The target was a PIH1D1/2/3 CS-like domain-containing protein from Pythium insidiosum. The site lay mostly on its β-strands and partly on loops, where hydrophobic side chains sat among charged ones and exposed backbone.

Target sequence: MSSSNQTDSPPSKLKTPSFQVLPGRTATELVVLVHVPDVKSTHERIAVDIGAASKLTVLIPGKYFLQTTLPFQVDERAQVQAAWREPFLQLVCQRVL

The starting binder was a nanobody (VHH): QVQLVESGGGLVQAGGSLRLSCAVSGRTDDIPRMGWFRQAPGKEREFVAGIFLYGGSTYVADSAKGRFTISRDNAKNSVYLQMDSLKPEDTALYYCAAKEFVTDVNRGSASFYKYWGQGTQVTVSS

Predicted starting complex, target first:
């Protein structure tokens, strides 16, 4: 069963980072921490999307690719805020209650 | 280093359909996100639809939801906006935009898109 991919299949050379989900400041806010120890700069090239079917996609060219379904229903209309908190990429998103 | 060229605009009667195309050239492997924006005279540019190119997630502004669909054809390096059930208030100059890899995640703000086409006019008559 292949779940997707992609504009192209993700290169198998990229690492798949681990992640964890933590509660945020409100009942609907969640914090996703993606472990990316090879990221050395706040200006690293990063593409992140959280949306359809609660799918998290993270691409850091040459280093990481993650595609996974989050264990909660994401509010697709809400903005996802990203910040680099070494060694984590921190994503703040909203869930649907 | 990315060039965007829109096409497919024109005059159409209310209730009709148009398909806009955005041809993408240059360093296309550096572009994870594309979108369509529009600007009517005297108004601010507003988000219409967007697509994340890794996995194909799409987003449509509330004013266009159910009527407009964004899609991509990887073989042609093109992004499309299918516009159905057009209304006179859809009249605007439509821009294709692209966002290179950056640290933030913003789907709809024009200030986060670096590359812009010149626009294609859509005019919907009643």
């Amino acid at each position: 069963m292949s779940s997707s991919n992609q504009t192209d299949s993700p290169p198998s050379k990229l690492k798949t980072p681990s992640f964890q989900v933590l509660p945020g400041r409100t009942a609907t806010e969640l914090v996703v921490l993606v472990h990316v120890p090879d990221v050395k700069s706040t200006h690293e090239r990063i593409a992140v999307d959280i949306g359809a079917a609660s799918k998290l996609t993270v691409l850091i060219p040459g280093k990481y690719f993650l595609q996974t379904t989050l264990p909660f229903q994401v509010d697709e209309r809400a903005q996802v805020q990203a910040a680099w908190r070494e060694p984590f990429l921190q994503l703040v998103c909203q869930r649907v209650l | 280093q990315v060039q965007l060229v829109e096409s497919g605009g024109g005059l159409v009667q209310a209730g009709g359909s148009l398909r806009l195309s955005c041809a993408v050239s240059g360093r296309t492997d550096d572009i994870p996100r594309m979108g369509w924006f529009r600007q009517a005279p005297g108004k601010e540019r507003e988000f219409v639809a967007g697509i994340f190119l890794y996995g194909g997630s799409t987003y449509v502004a509330d004013s266009a939801k159910g009527r407009f669909t964004i899609s991509r054809d990887n073989a042609k390096n093109s992004v499309y906006l299918q516009m159905d059930s057009l209304k006179p208030e859809d009249t605007a100059l439509y821009y294709c935009a692209a966002k290179e890899f950056v640290t933030d995640v913003n789907r709809g703000s024009a200030s986060f898109y670096k590359y812009w086409g010149q626009g294609t006019q859509v005019t919907v008559s009643s």

All structures were computed, and every verdict on binding came from a prediction of interface quality, not a measurement. Residues are numbered sequentially along each chain, not by an antibody convention.

In the starting model, all three binding loops, CDR1 to CDR3, met the target stretch from Arg45 to Ile50. Each mutant was made from the running best and compared with it.

## Mutant 1: Val102→Ser

With Val102→Ser in CDR3, predicted affinity increased greatly, and the mutant became the running best. Both residues made a backbone-to-backbone hydrogen bond with target Ile46, while binder Tyr59 gained contact with target Ala52. A small polar side chain may suit a position that binds through its backbone, but the contacts hardly explained so large a gain.

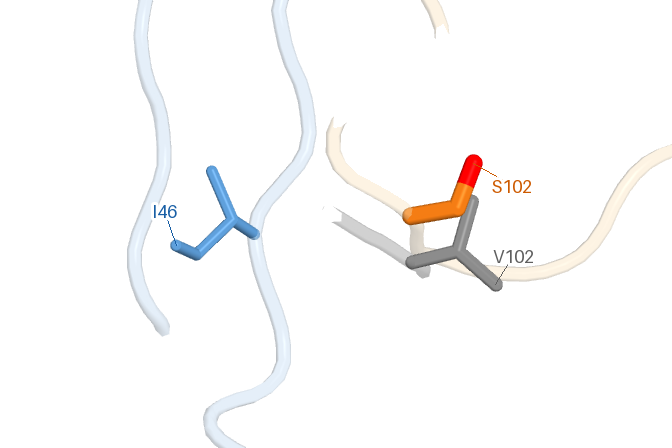
Val102→Ser beside target Ile46, with the old side chain gray, the new one orange and target residues blue. Dashes in these pictures mark polar contacts in a single prediction; a bond that most other predictions lack is treated as absent in the text.

## Mutant 2: Tyr59→Val

Tyr59→Val in CDR2 came out behind in the prediction. Tyrosine had hydrogen-bonded to target Asp49 and rested against it and Ala52. Valine, shorter and without a hydroxyl, made no lasting contact. A new bond from binder Ser57 to target Asp49 apparently did not compensate, and tyrosine stayed.

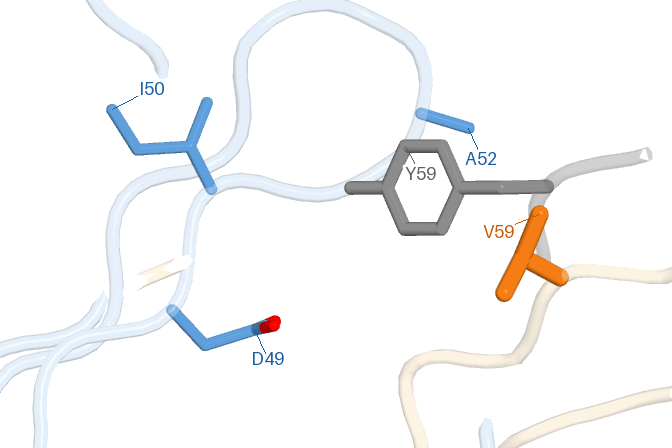
Tyr59→Val with target Asp49, Ile50 and Ala52.

## Mutant 3: Phe52→Leu

The CDR2 replacement Phe52→Leu was far inferior by the score. The ring had covered target Ala47, Val48, Asp49 and Thr57, whereas leucine reached only the last two. The binder shifted, and its Tyr59 left target Ala52. This strand surface seemed to need a broad ring as well as hydrophobicity.

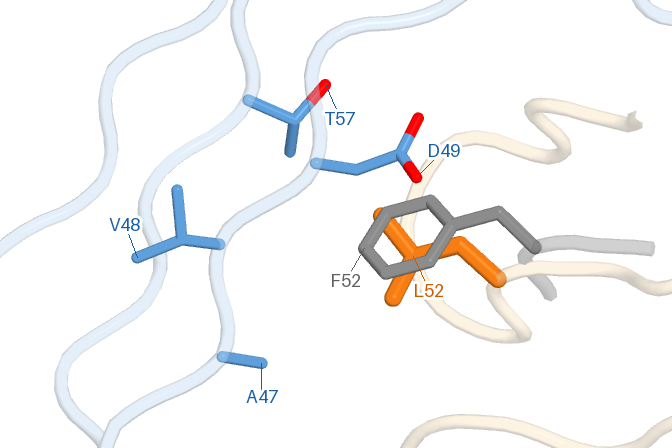
Phe52→Leu with target Ala47, Val48, Asp49 and Thr57.

## Mutant 4: Pro32→Tyr

In CDR1, Pro32→Tyr was expected to reduce affinity. Tyrosine lay against target Ala47 just as proline had, so the contacts offered no explanation. Proline restricts backbone motion and may have helped shape the loop.

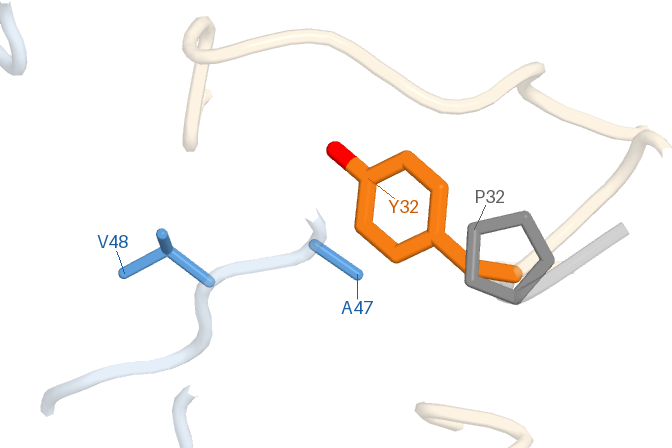
Pro32→Tyr beside target Ala47 and Val48.

## Mutant 5: Arg107→Lys

Arg107→Lys in CDR3 was superior by the score and was carried forward. In the running best, arginine had hydrogen-bonded to the backbone of target Ile50; lysine reached that of Glu76 too.

The binder also moved. Its Ser57 bonded to target Asp49, its Thr103 made a backbone bond with target Glu44, its Tyr59 traded target Asp49 for Arg77, and its Phe52 lost target Val48. The gain could have come from a better-fitting positive group or from this wider rearrangement.

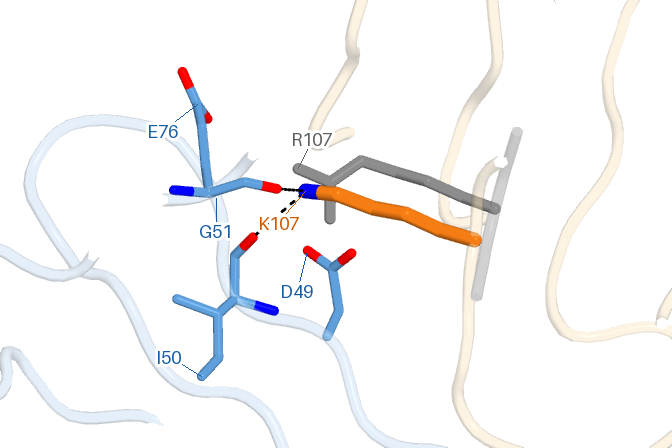
Arg107→Lys with target Asp49, Ile50, Gly51 and Glu76.

## Mutant 6: Lys107→Asn

With Lys107→Asn, predicted affinity decreased. Both bonds to the backbone of target Ile50 and Glu76 disappeared, and the neutral asparagine, probably too short, found no stable partner. Binder Tyr59 left target Arg77 and bonded to Asp49 and the Ile50 backbone, apparently without making up the loss.

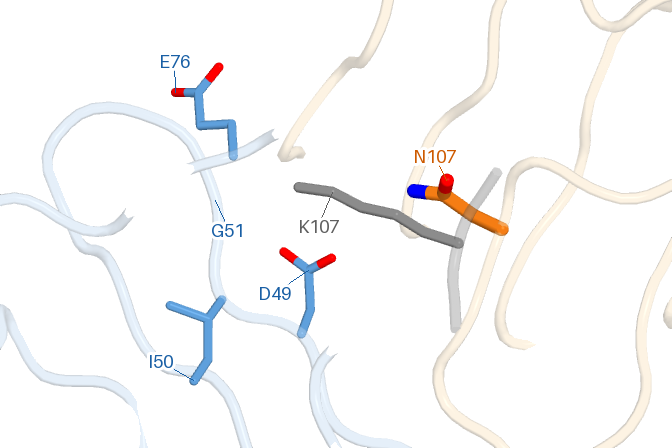
Lys107→Asn with target Asp49, Ile50, Gly51 and Glu76.

## Mutant 7: Phe101→Tyr

Phe101→Tyr in CDR3 was inferior by the score. Either ring touched target Arg45, Ile46, Ala47, Leu59 and Pro61, while binder Tyr59 moved from target Arg77 back to Asp49. These contacts left the result unexplained, though the added hydroxyl may have been costly to place in a largely nonpolar patch.

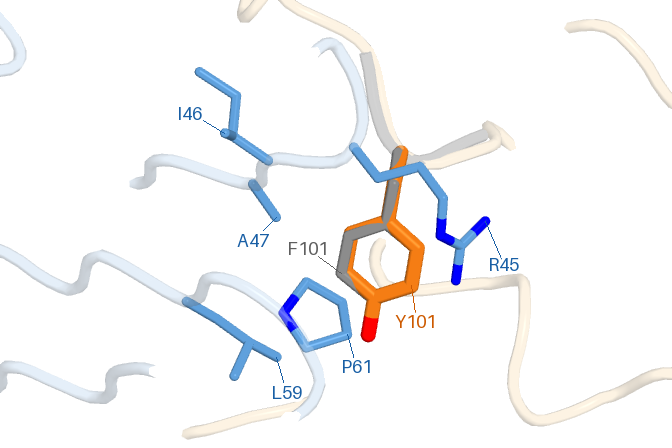
Phe101→Tyr among target Arg45, Ile46, Ala47, Leu59 and Pro61.

## Mutant 8: Gly55→Thr

The CDR2 mutant Gly55→Thr came out far behind in the prediction. Glycine had only grazed the target, whereas threonine pressed against target Thr57 and Phe65, and binder Tyr54 also reached Phe65. In CDR3, however, Thr103 lost target Glu44 and Val105 lost target Ala82. Added bulk under one loop may have unseated another.

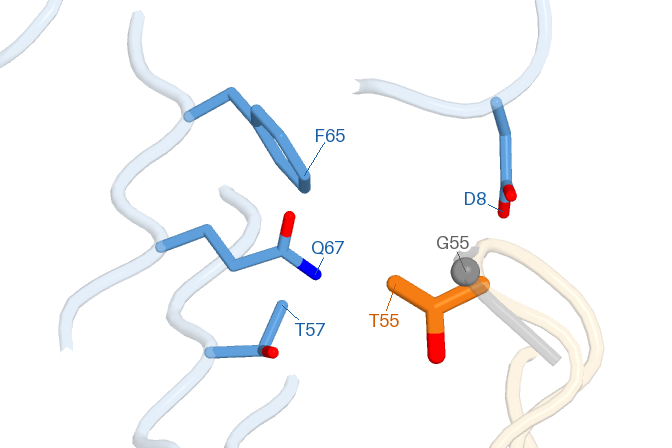
Gly55→Thr with target Asp8, Thr57, Phe65 and Gln67.

## Mutant 9: Pro32→Trp

Pro32→Trp was expected to reduce affinity sharply. Tryptophan extended proline's contact with target Ala47 to Val48 and Asp49, but the binder shifted. Its Arg33 lost a bond to the target Val48 backbone, its Phe52 left target Ala47, and its Ser57 switched from target Asp49 to Gln67. The large ring probably displaced more useful neighbours.

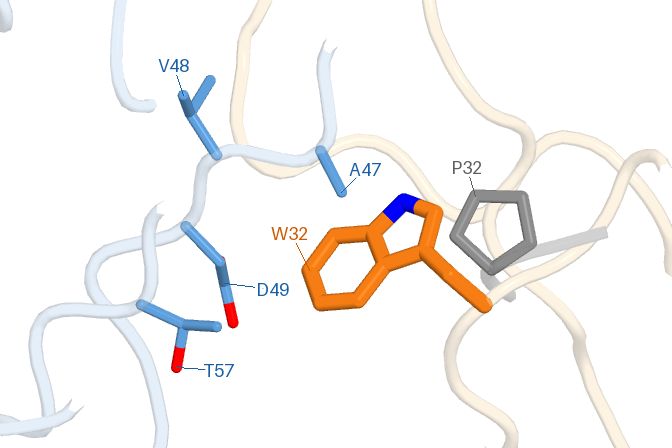
Pro32→Trp with target Ala47, Val48, Asp49 and Thr57.

## Mutant 10: Arg33→His

After Arg33→His in CDR1, predicted affinity decreased steeply. Arginine had combined a salt bridge to target Asp49 with a hydrogen bond to the Val48 backbone. Histidine, shorter and mostly uncharged, merely brushed both residues. The shifted binder bridged to target Asp49 through its Lys107 instead, which suggested that charge pairing alone could not replace arginine's double role.

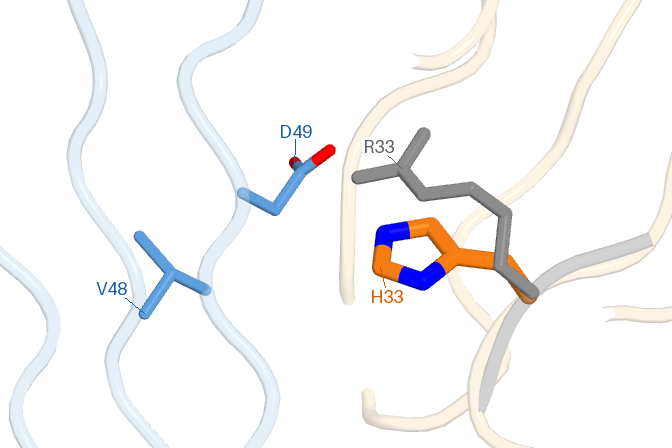
Arg33→His beside target Val48 and Asp49.

## Mutant 11: Pro32→Val

Pro32→Val was inferior by the score. Valine kept the contact with target Ala47, but the binder moved, gaining some hydrogen bonds and losing others. Since a compact residue had now fallen behind along with both aromatics, proline's backbone constraint seemed to matter in addition to its size.

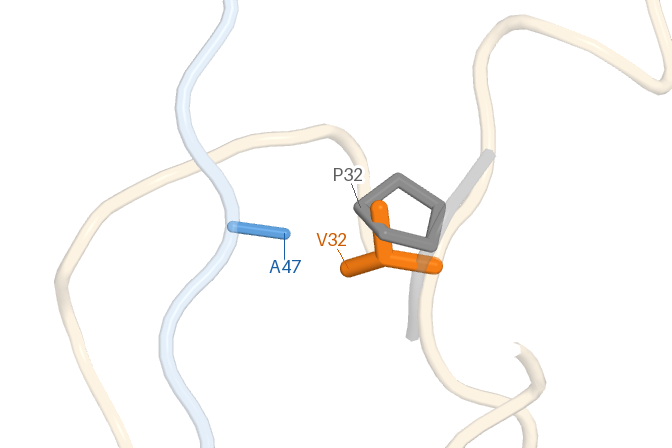
Pro32→Val beside target Ala47.

## Mutant 12: Tyr54→Pro

Tyr54→Pro in CDR2 came out ahead in the prediction and became the running best. Proline retained tyrosine's contact with target Leu59. As the binder resettled, its Asp29 backbone bonded to target Arg45, its Phe52 regained target Val48, and its Tyr59 bonded to target Asp49 again. Binder Ser57 and Thr103 gave up their bonds to target Asp49 and Glu44, respectively. A stiffer loop may have positioned the neighbouring rings better.

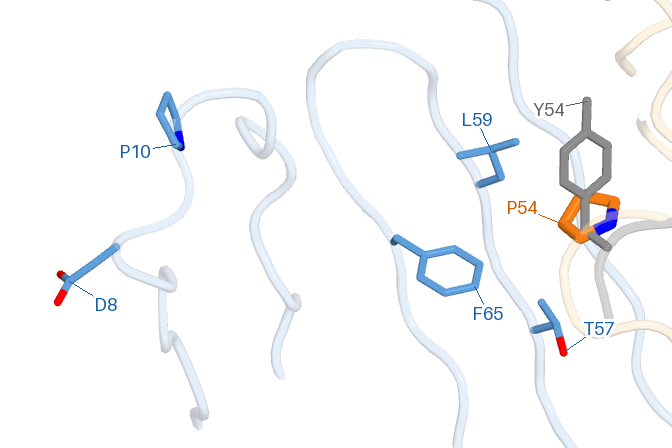
Tyr54→Pro with target Asp8, Pro10, Thr57, Leu59 and Phe65.

## Mutant 13: Phe52→Ala

Phe52→Ala was expected to reduce affinity greatly. Alanine held none of the ring's contacts with target Ala47, Val48, Asp49 and Thr57, and the nanobody adopted a different binding arrangement. Together with the leucine mutant, this pointed to the ring as an anchor.

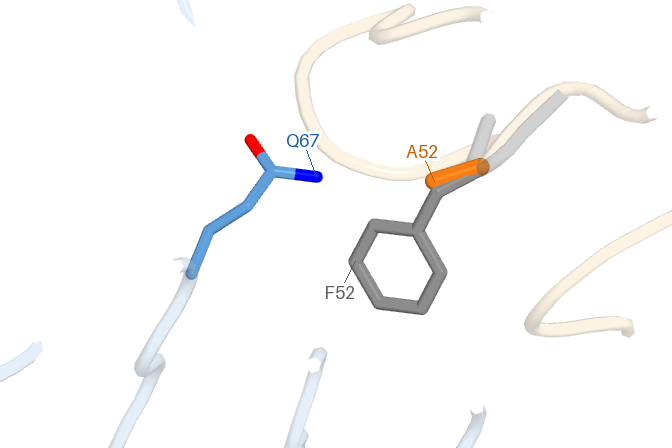
Phe52→Ala with target Gln67, the old binder superimposed on the new arrangement.

## Mutant 14: Val105→Trp

The CDR3 replacement Val105→Trp was far inferior by the score. Valine had nestled against target Val48 and Val80; tryptophan met Ala47 and Val48 instead. The binder shifted, losing hydrogen bonds from its Asp29 to target Arg45 and from its Thr103 to the target Ala82 backbone. The space valine had filled was probably too small for an indole ring.

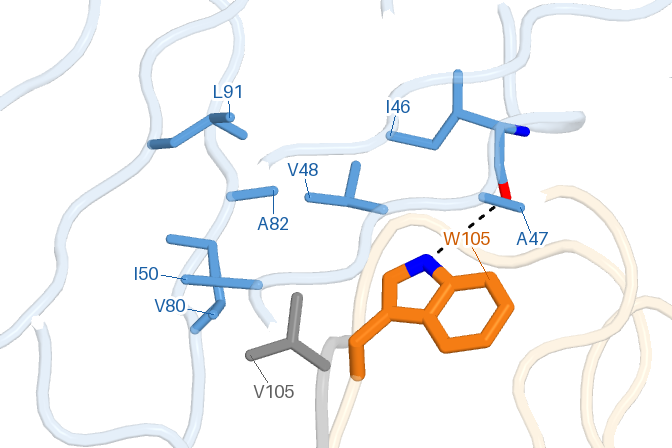
Val105→Trp among target Ile46, Ala47, Val48, Ile50, Val80, Ala82 and Leu91.

## Mutant 15: Lys107→Phe

With Lys107→Phe, predicted affinity decreased. In this running best, lysine formed a salt bridge with target Asp49 and a hydrogen bond to the Ile50 backbone. Phenylalanine could supply neither and only skimmed Asp49. As with asparagine, the result suggested a need for a long, positively charged hydrogen-bond donor.

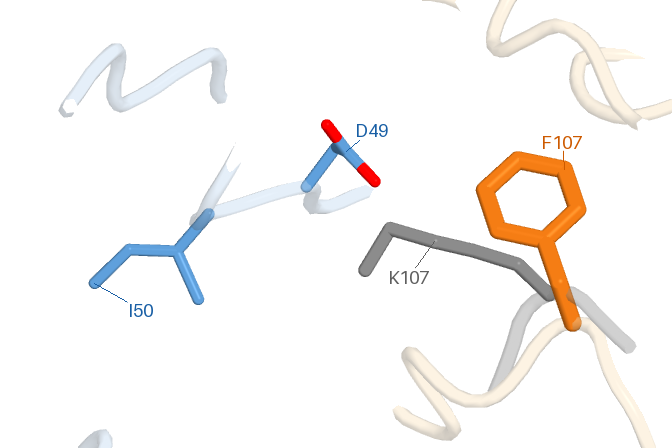
Lys107→Phe beside target Asp49 and Ile50.

## Mutant 16: Ser57→Gly

Ser57→Gly in CDR2 came out behind in the prediction. Serine had made only glancing contact with target Asp49, Ala52 and Lys55, and glycine made none that persisted. However, the backbone of binder Gly55 lost its hydrogen bond to target Lys55, perhaps because another glycine loosened the loop.

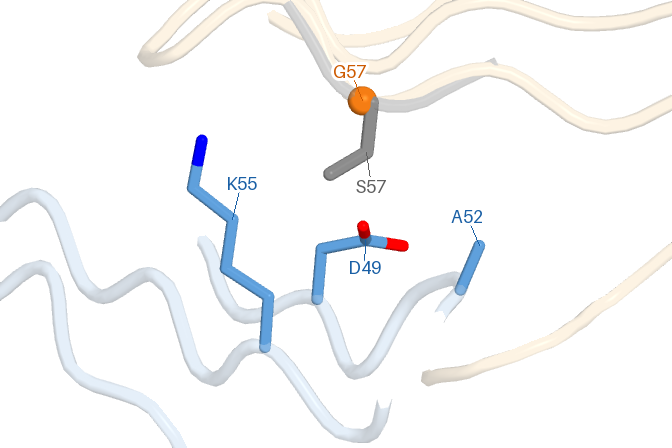
Ser57→Gly with target Asp49, Ala52 and Lys55.

## The final design

The overall best was mutant 12, carrying Val102→Ser, Arg107→Lys and Tyr54→Pro. It was far superior to the start by the score, and its interface was predicted with confidence.

Final sequence: QVQLVESGGGLVQAGGSLRLSCAVSGRTDDIPRMGWFRQAPGKEREFVAGIFLPGGSTYVADSAKGRFTISRDNAKNSVYLQMDSLKPEDTALYYCAAKEFSTDVNKGSASFYKYWGQGTQVTVSS

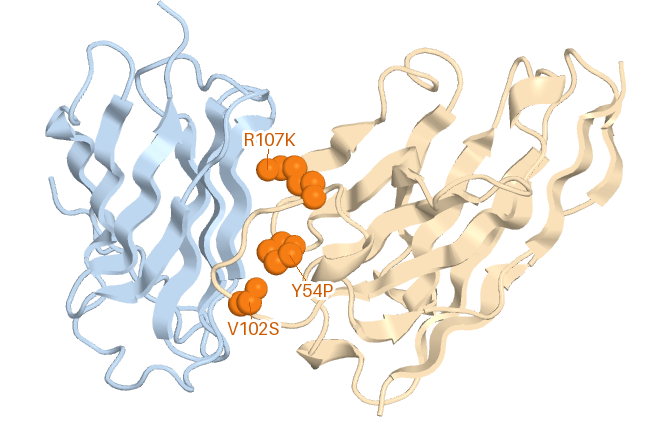
The final complex, with the target pale blue, the binder pale orange and the side chains that differ from the start as orange spheres.

## What this target wants from a binder

The predictions favored a binder that covered the target's Arg45–Ile50 stretch while hydrogen-bonding to its backbone. Binder Phe52 and Phe101 supplied broad nonpolar rings, and Val105 a compact hydrophobic group. Target Asp49 was best met by three far-reaching binder side chains: positive Arg33 and Lys107, and Tyr59 with its hydroxyl. Each also bonded to the target backbone.

In supporting roles, the predictions favored proline at binder positions 32 and 54, glycine at 55 and serine at 57 and 102, possibly for loop shape. They disfavored shrinking the side chain at 52, adding a hydroxyl at 101, adding bulk at 32, 55 or 105, and removing reach or charge around target Asp49. New local contacts were no assurance of higher predicted affinity when they cost established ones elsewhere.